Designing a nanobody against a Thermotogota nucleotidyltransferase domain-containing protein

The residue to get to know first is a phenylalanine in a loop of the target, a nucleotidyltransferase domain-containing protein from Thermotogota. Several side chains of the starting nanobody gather around it, next to a target helix bearing both greasy and acidic residues. All structures and verdicts here come from computation, with no affinity ever measured.

Target sequence: MPVRSLDSSVMKWPSKKEIIEALKNWSDELFNDRNTLAVGYFGSYARGNYGVGSDLDVITIIKETNTPFEKRGINWGLFAIPVPVDLLIYTIDEWRKMKKEKSHFALKVEDEVVWLFKKADF

Starting nanobody: EVQLVESGGGLVQPGGSLRLSCAASGYTVSDYAHGWYRQAPGKGREFVAAILRSGYTNYADSVKGRFTISRDNSKNTVYLQMNSLRAEDTAVYYCAASKIGDPSADYWGQGTQVTVSS

Structure prediction before any mutation:
């Protein structure tokens, strides 16, 4: 039988089910946003080899933005997801270009991504 | 002129309860996602609870079953009901509002102190 620690300072990590449910609810806030075309997750959670402390890798494809890439993830309401999130935001033109150019990153993501939603013009 | 004003903090004994309020002005609470965060002395800011526009709620594991986030749209106010309080819940509690997908719409209150002590 497992022995529970009495030390409440030990960090508890949510299950994959809890994390993905939170992500799905977060993504629903974006589904009706006309600028958002697709949301998915990739990396260790998509491959099934995540561990305690693993960041959730999220990719979001948008129609357009004037925001520089490095500033796009600021203030996207990630507080609704109970683990740290690495949020990557690409415009559809950027994403298509990366795939056409066979970027190693884009090919890896396409191989493992689990899309929560994809709109018709994606 | 968006403002978030927290209230309801104070000193409480272990096992006690408090209800924090986050009164919003300058926007409609049903149009935004809201969260509660806390910061204990010498520690970083920690997620506590969130409520999305849809009404979906989420909690840090350390508070699940003890804390409840809610909102009252008629009062334009978000609440955190805190039950079965423990010494480790001692912190400054902050209310936050965000419109997911809009990086310019991120607002924070001033914080309210919660102290759990015999």
């Amino acid at each position: 039988m497992p022995v529970r620690s009495l030390d409440s300072s030990v960090m508890k990590w949510p299950s994959k089910k809890e994390i993905i449910e939170a992500l799905k609810n977060w993504s629903d806030e974006l589904f009706n946003d006309r600028n958002t075309l697709a949301v998915g997750y990739f990396g260790s959670y998509a491959r099934g080899n995540y561990g305690v402390g693993s960041d959730l890798d999220v990719i979001t494809i948008i129609k357009e933005t004037n925001t520089p890439f490095e500033k796009r993830g600021i203030n996207w309401g990630l507080f609704a997801i109970p683990v740290p999130v690495d949020l990557l935001i690409y415009t559809i033109d950027e994403w298509r270009k990366m795939k056409k150019e066979k970027s190693h990153f884009a090919l890896k993501v396409e191989d493992e991504v689990v899309w929560l939603f994809k709109k018709a013009d994606f | 002129e968006v403002q978030l004003v927290e209230s309801g903090g104070g000193l409480v004994q272990p096992g006690g309860s408090l209800r924090l309020s986050c009164a919003a002005s300058g926007y409609t609470v049903s149009d935004y996602a809201h969260g509660w965060y806390r910061q204990a002395p010498g520690k970083g800011r920690e997620f506590v609870a969130a409520i999305l526009r849809s009404g979906y709620t989420n909690y840090a594991d350390s508070v699940k079953g003890r804390f409840t986030i809610s909102r009252d749209n008629s009062k334009n106010t978000v609440y955190l009901q805190m039950n079965s309080l423990r010494a480790e819940d001692t912190a400054v509690y902050y209310c936050a509002a965000s419109k997911i997908g809009d990086p310019s719409a991120d607002y924070w209150g001033q914080g309210t102190q919660v102290t759990v002590s015999s």

Numbering runs sequentially along each chain rather than following an antibody scheme. That phenylalanine is target F79, and any residue not labelled as the target's belongs to the nanobody.

1. Y56->H in CDR2 is predicted to diminish binding. The tyrosine lies against target E21, A22 and N25, and histidine's smaller, more polar ring may cover that stretch less well. The variant has no reliable pose to check this against, and the starting design stays.

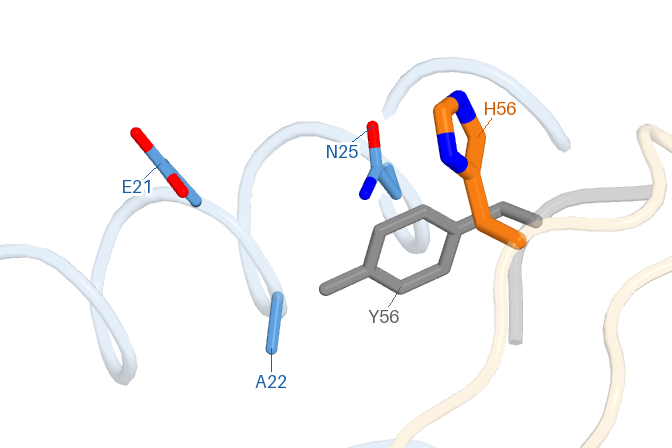
Y56->H beside target E21, A22 and N25, with the old side chain gray, the new one orange and target residues blue. In every panel, a dashed line is a polar contact in that particular model; the text counts only contacts that most of the models share.

2. H34->L in CDR1 leaves predicted binding essentially unchanged and is not kept. Either side chain only grazes target F79. Contacts shuffle elsewhere to no net effect: for example, A96 picks up target F79 while I100 lets go of target W76.

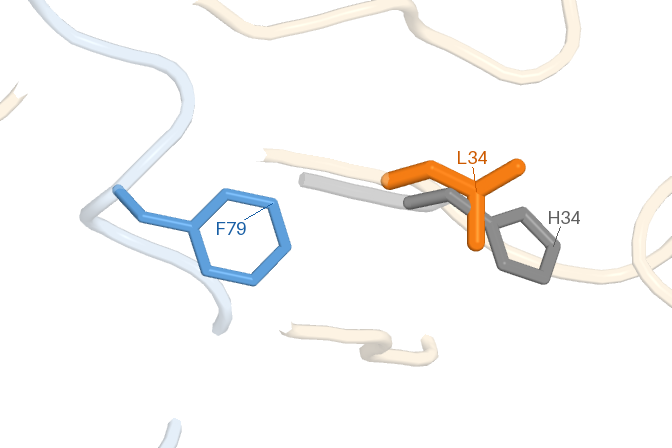
H34->L with target F79.

3. Together, G101->L and P103->M in CDR3 are predicted to diminish binding. G101 just brushes target L30 and W76, while the backbone of P103 hydrogen-bonds to target N75. Replacing a glycine and a proline could reshape the loop, but the variant's placement is too uncertain to tell.

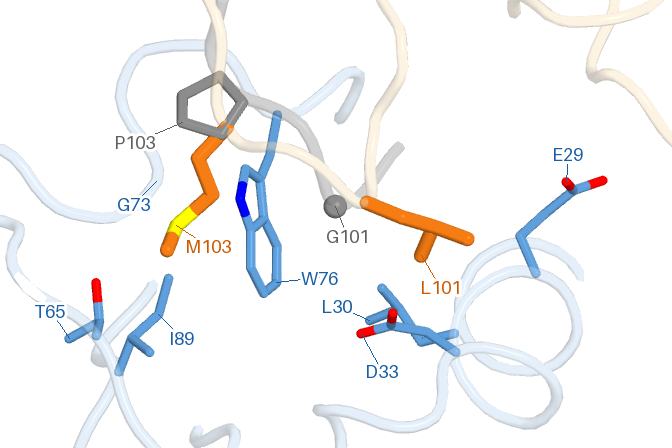
G101->L and P103->M with target residues including L30, D33 and W76.

4. Pairing Y56->T with I100->L in CDR3 also diminishes predicted binding. I100 nestles among target W26, E29, L30 and W76. Leucine branches differently and threonine lacks the reach of Y56, so either substitution could be responsible; no trustworthy pose emerges.

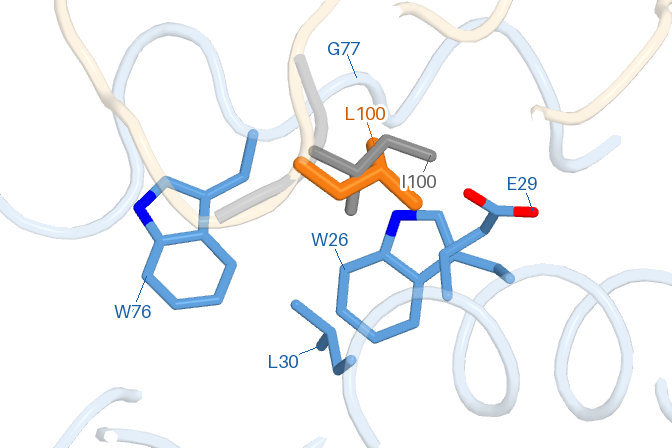
I100->L among target W26, E29, L30, W76 and G77.

5. With N58->L in CDR2 and P103->V, binding is expected to diminish. N58 hydrogen-bonds to the backbone of target A80, which a leucine side chain cannot do, and valine may disturb the loop at target N75. Both ideas are inferences, since the new contacts are unresolved.

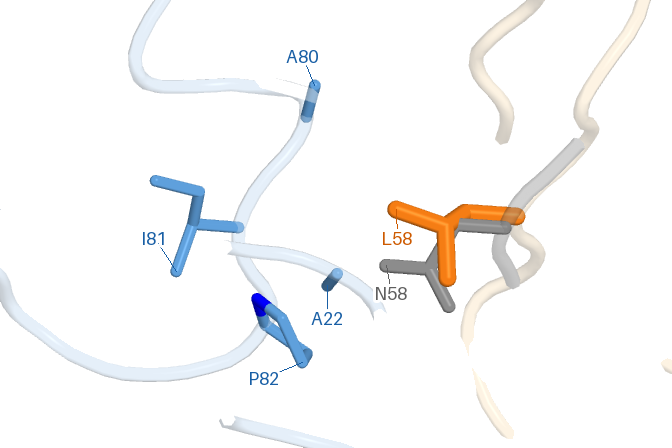
N58->L near target A22, A80, I81 and P82.

6. S98->L in CDR3 is predicted to boost binding greatly, making this the best design so far. Both side chains touch target F79, but leucine plausibly offers the ring a better nonpolar partner. The surroundings adjust too: S54 gains a hydrogen bond to target N25, and N58 moves its hydrogen bond to the backbone of target F79 while resting on target A80. A33 and Y37 lose contact with target F79.

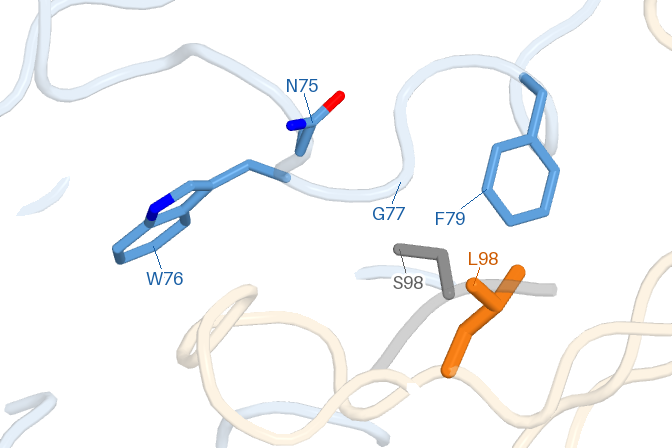
S98->L with target N75, W76, G77 and F79.

7. On that L98 background, N58->V plus G101->F sharply diminishes predicted binding. Valine still touches target A80 but gives up the hydrogen bond to target F79. The new phenylalanine reaches target L30, T60 and I89, while L52 comes off target A80. The added nonpolar contact apparently fails to pay for what is disturbed.

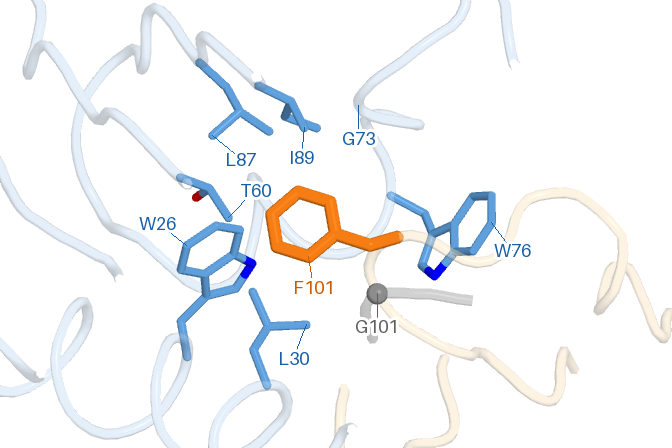
G101->F with target residues including L30, T60 and I89.

8. P103->Y alone is predicted to diminish binding severely. In the best design so far, the proline sits against target N75 and W76. Tyrosine may be too bulky there, or the loop may need proline's rigidity; the variant cannot be placed with confidence.

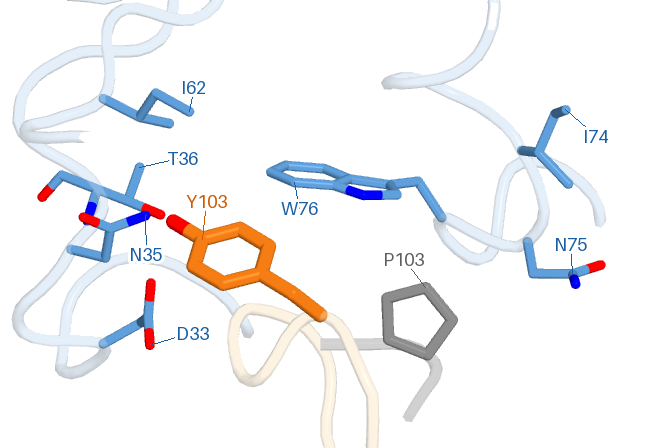
P103->Y laid onto the earlier design's pose, with target residues including I74, N75 and W76.

9. Combining I100->M with G101->L greatly diminishes computed binding. Isoleucine's compact fit against target W26, E29, L30 and G77 is traded for a flexible chain, and the neighbouring glycine gains bulk. With no dependable pose, the blame cannot be divided.

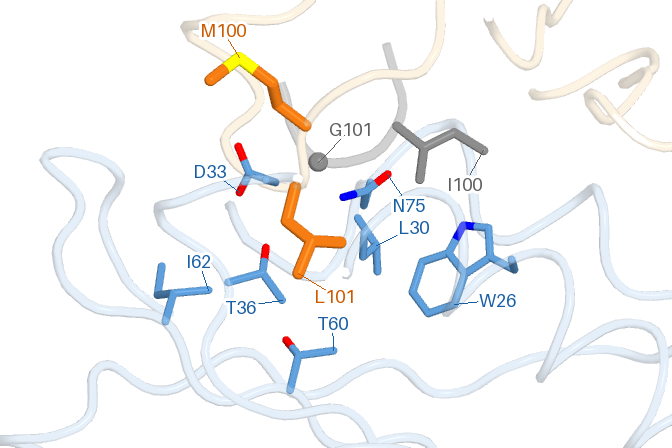
I100->M and G101->L with target residues including W26, L30 and D33.

10. The CDR2 pair L52->N and Y56->M is predicted to diminish binding by a wide margin. L52 spans target N25, E29 and A80, and Y56 covers target A22 and N25. Losing both the leucine and the ring probably weakens the grip on the helix, though the new arrangement is uncertain.

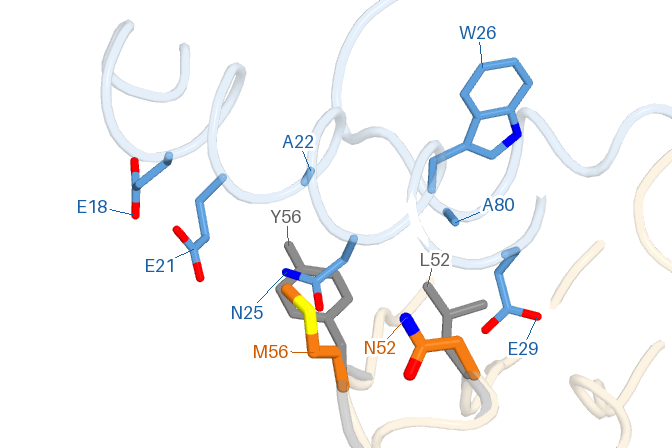
L52->N and Y56->M laid onto the earlier design's pose, with target residues including A22, N25, E29 and A80.

11. I100->N by itself strongly diminishes predicted binding, and no convincing pose remains. The likely reason is that a polar amide is a poor replacement for a hydrocarbon next to target W26 and L30: it costs more to strip of water and offers less nonpolar surface.

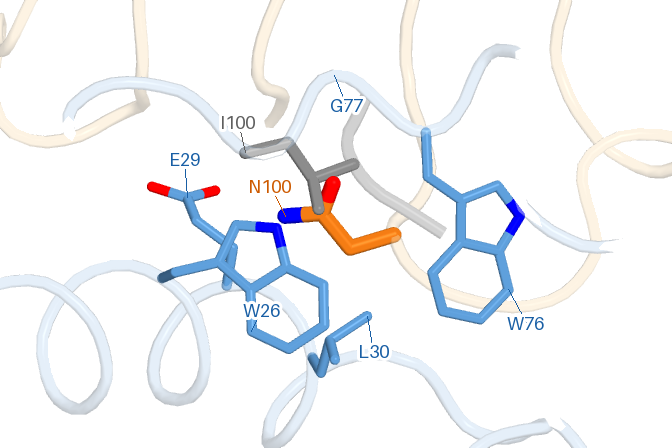
I100->N among target W26, E29, L30, W76 and G77.

12. D106->I in CDR3 is predicted to boost binding, and it joins L98 in the best design so far. The aspartate has no consistent partner, whereas isoleucine leans on target N75. I100 also regains target W76, while P103 stops packing against target N75. The new contact may help, as may removing a charge from the interface edge.

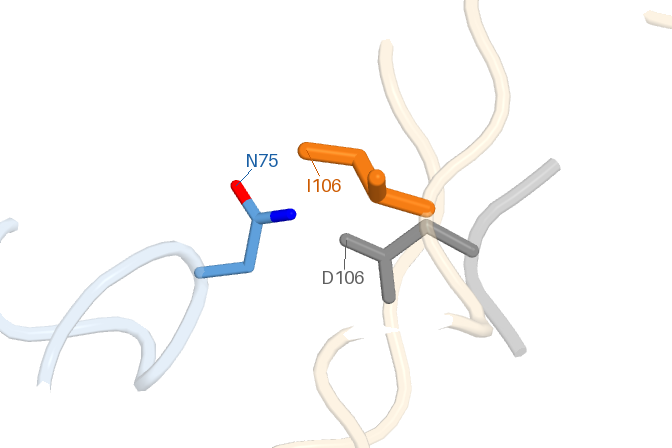
D106->I beside target N75.

13. S54->W in CDR2, together with the reversion L98->S, heavily diminishes modelled binding. This removes both the serine that hydrogen-bonds to target N25 and the leucine on target F79, leaving no credible pose. Variant 6 makes the reversion a natural suspect, but the tryptophan may contribute.

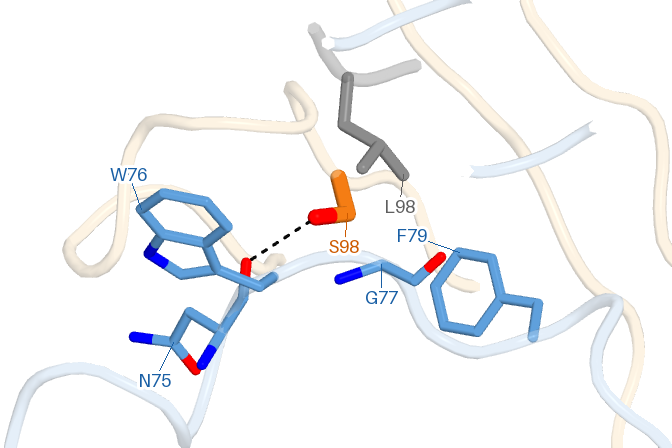
L98->S with target N75, W76, G77 and F79.

14. A50->I and S54->K, both in CDR2, boost predicted binding and are carried forward. Position 50 shifts its contact from target F79 to target A80, and position 54 trades its hydrogen bond with target N25 for a salt bridge to target D28. L98 no longer packs against target F79. Fuller packing and charge pairing are both plausible causes, and this variant cannot separate them.

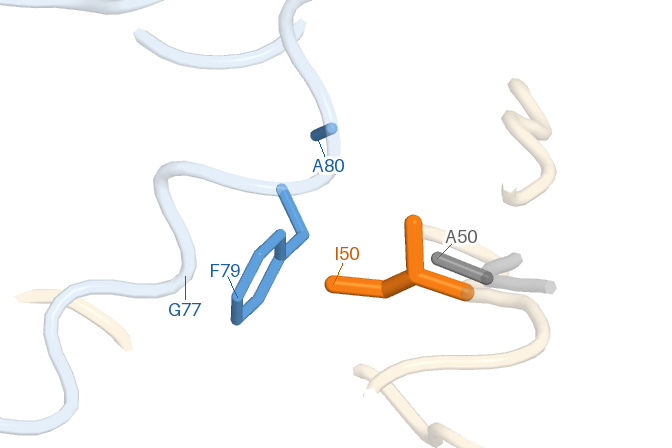
A50->I with target G77, F79 and A80.

15. Y56->L is expected to diminish binding. Leucine touches target A22 and N25 just as tyrosine does, so the local contacts do not explain the drop. Framework Y37, back on target F79 in the best design so far, loses that contact, which may signal a shift in seating.

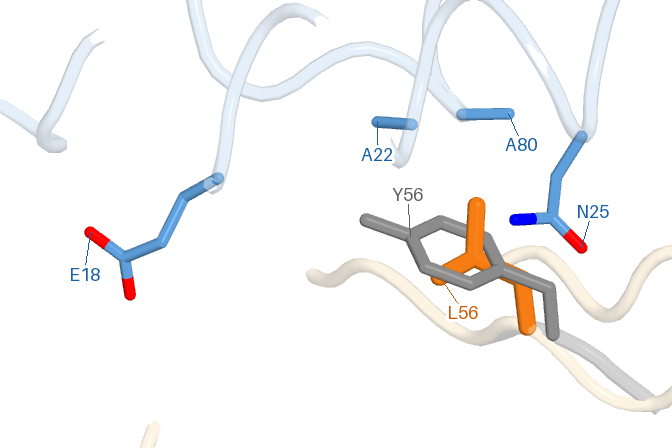
Y56->L near target E18, A22, N25 and A80.

16. Predicted binding diminishes with R53->I in CDR2 plus G101->A. Isoleucine keeps its backbone hydrogen bond and packing with target E29, but loses arginine's salt bridge and its hydrogen bond to that residue's backbone. Alanine adds a contact with target D33. The lost charge pair is a reasonable explanation, though the alanine may share the cost.

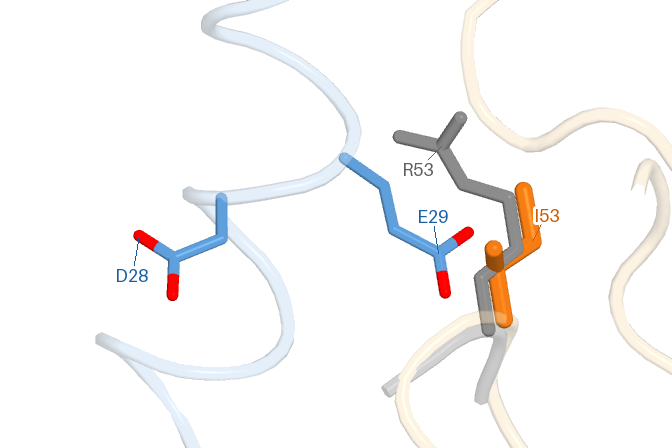
R53->I beside target D28 and E29.

17. G101->R is predicted to diminish binding drastically. Where glycine hardly reaches the target, arginine contacts target L30, D33, N35 and W76 and forms a salt bridge with that aspartate. However, P103 loses its backbone hydrogen bond to target N75, suggesting that loop shape matters more than the extra contacts.

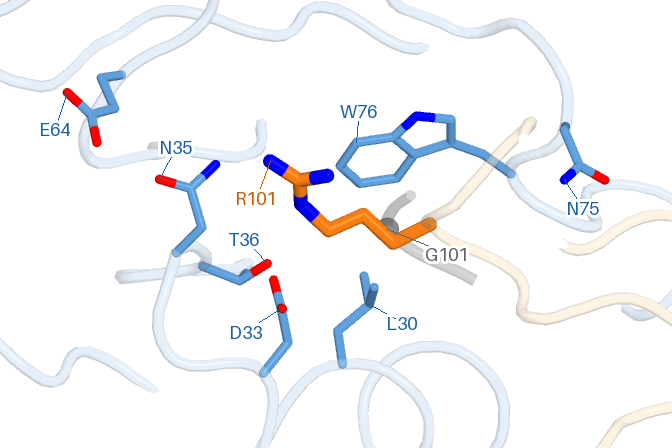
G101->R with target residues including L30, D33, N35 and W76.

18. L52->I with I100->Q greatly diminishes expected binding. Glutamine puts an amide beside target W26, L30 and W76, echoing variant 11, while isoleucine changes the shape presented to target N25, E29 and A80. The pose is too doubtful to show which matters more.

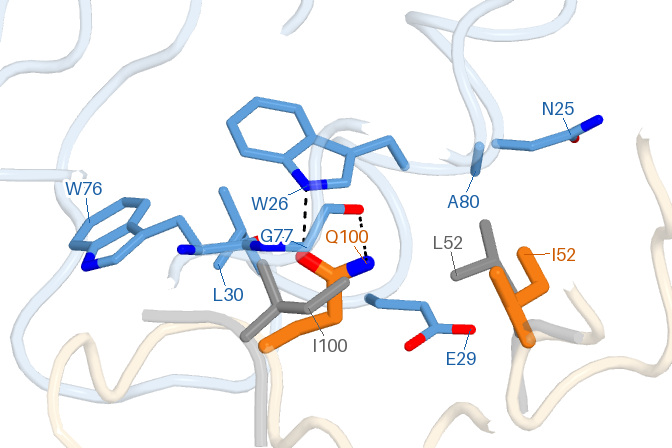
L52->I and I100->Q with target residues including N25, W26, E29 and W76.

19. L52->Q with I100->L is predicted to diminish binding steeply. Glutamine keeps the old neighbours and adds hydrogen bonds to target E29 and the backbone of target N25. Yet R53 loses its salt bridge to target E29 and its bond to that residue's backbone, perhaps through competition. L100 misses target W76 and G77, and Y56 leaves target A22, so either substitution could be at fault.

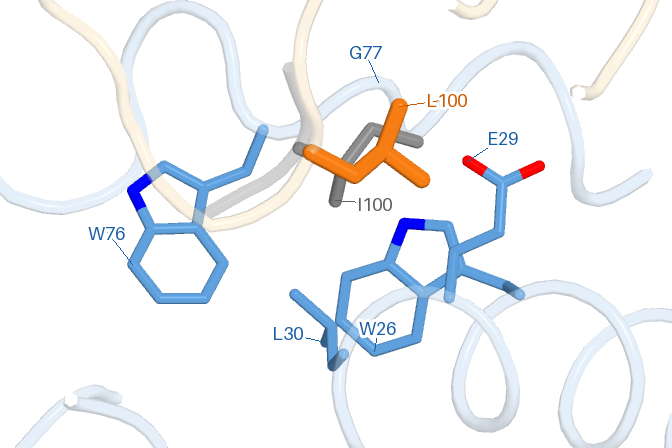
I100->L among target W26, E29, L30, W76 and G77.

The overall best is variant 14, carrying A50->I, S54->K, S98->L and D106->I. It is predicted to bind far better than the start, with a confidently modelled interface.

Final nanobody: EVQLVESGGGLVQPGGSLRLSCAASGYTVSDYAHGWYRQAPGKGREFVAIILRKGYTNYADSVKGRFTISRDNSKNTVYLQMNSLRAEDTAVYYCAALKIGDPSAIYWGQGTQVTVSS

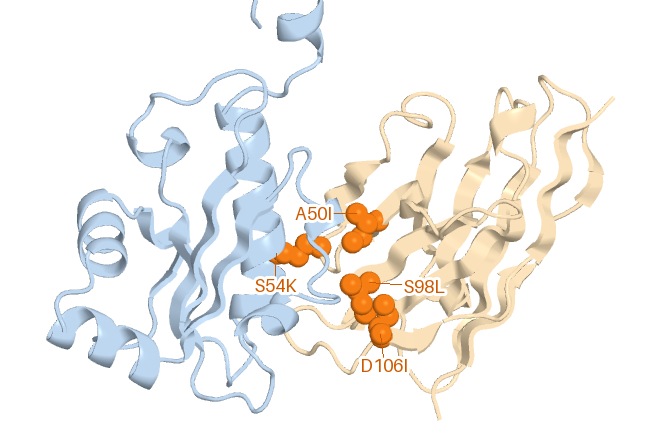
The whole final complex, with the target pale blue, the nanobody pale orange and the side chains that differ from the start as orange spheres.

So what does this target want? The predictions favor nonpolar cover around target F79 and A80, supplied by framework Y37 and F47 and by I50, with N58 hydrogen-bonding to the target backbone. Leucine at 98 gives the clearest single gain, although its direct contact does not persist, and isoleucine is preferred to aspartate at 106, beside target N75. Along the target helix, the predictions favor I100 against target W26 and L30, leucine at 52, tyrosine at 56, and positive charges at 53 and 54 facing target E29 and D28. The evidence for positions 50, 52, 53, 54 and 58 comes only from paired substitutions, so treat it as less certain.

The predictions argue against polar amides at 100, smaller side chains at 56, and replacing G101 or P103. Every variant that alters that glycine or proline fares worse, even when it gains contacts, so keep this part of CDR3 as it is.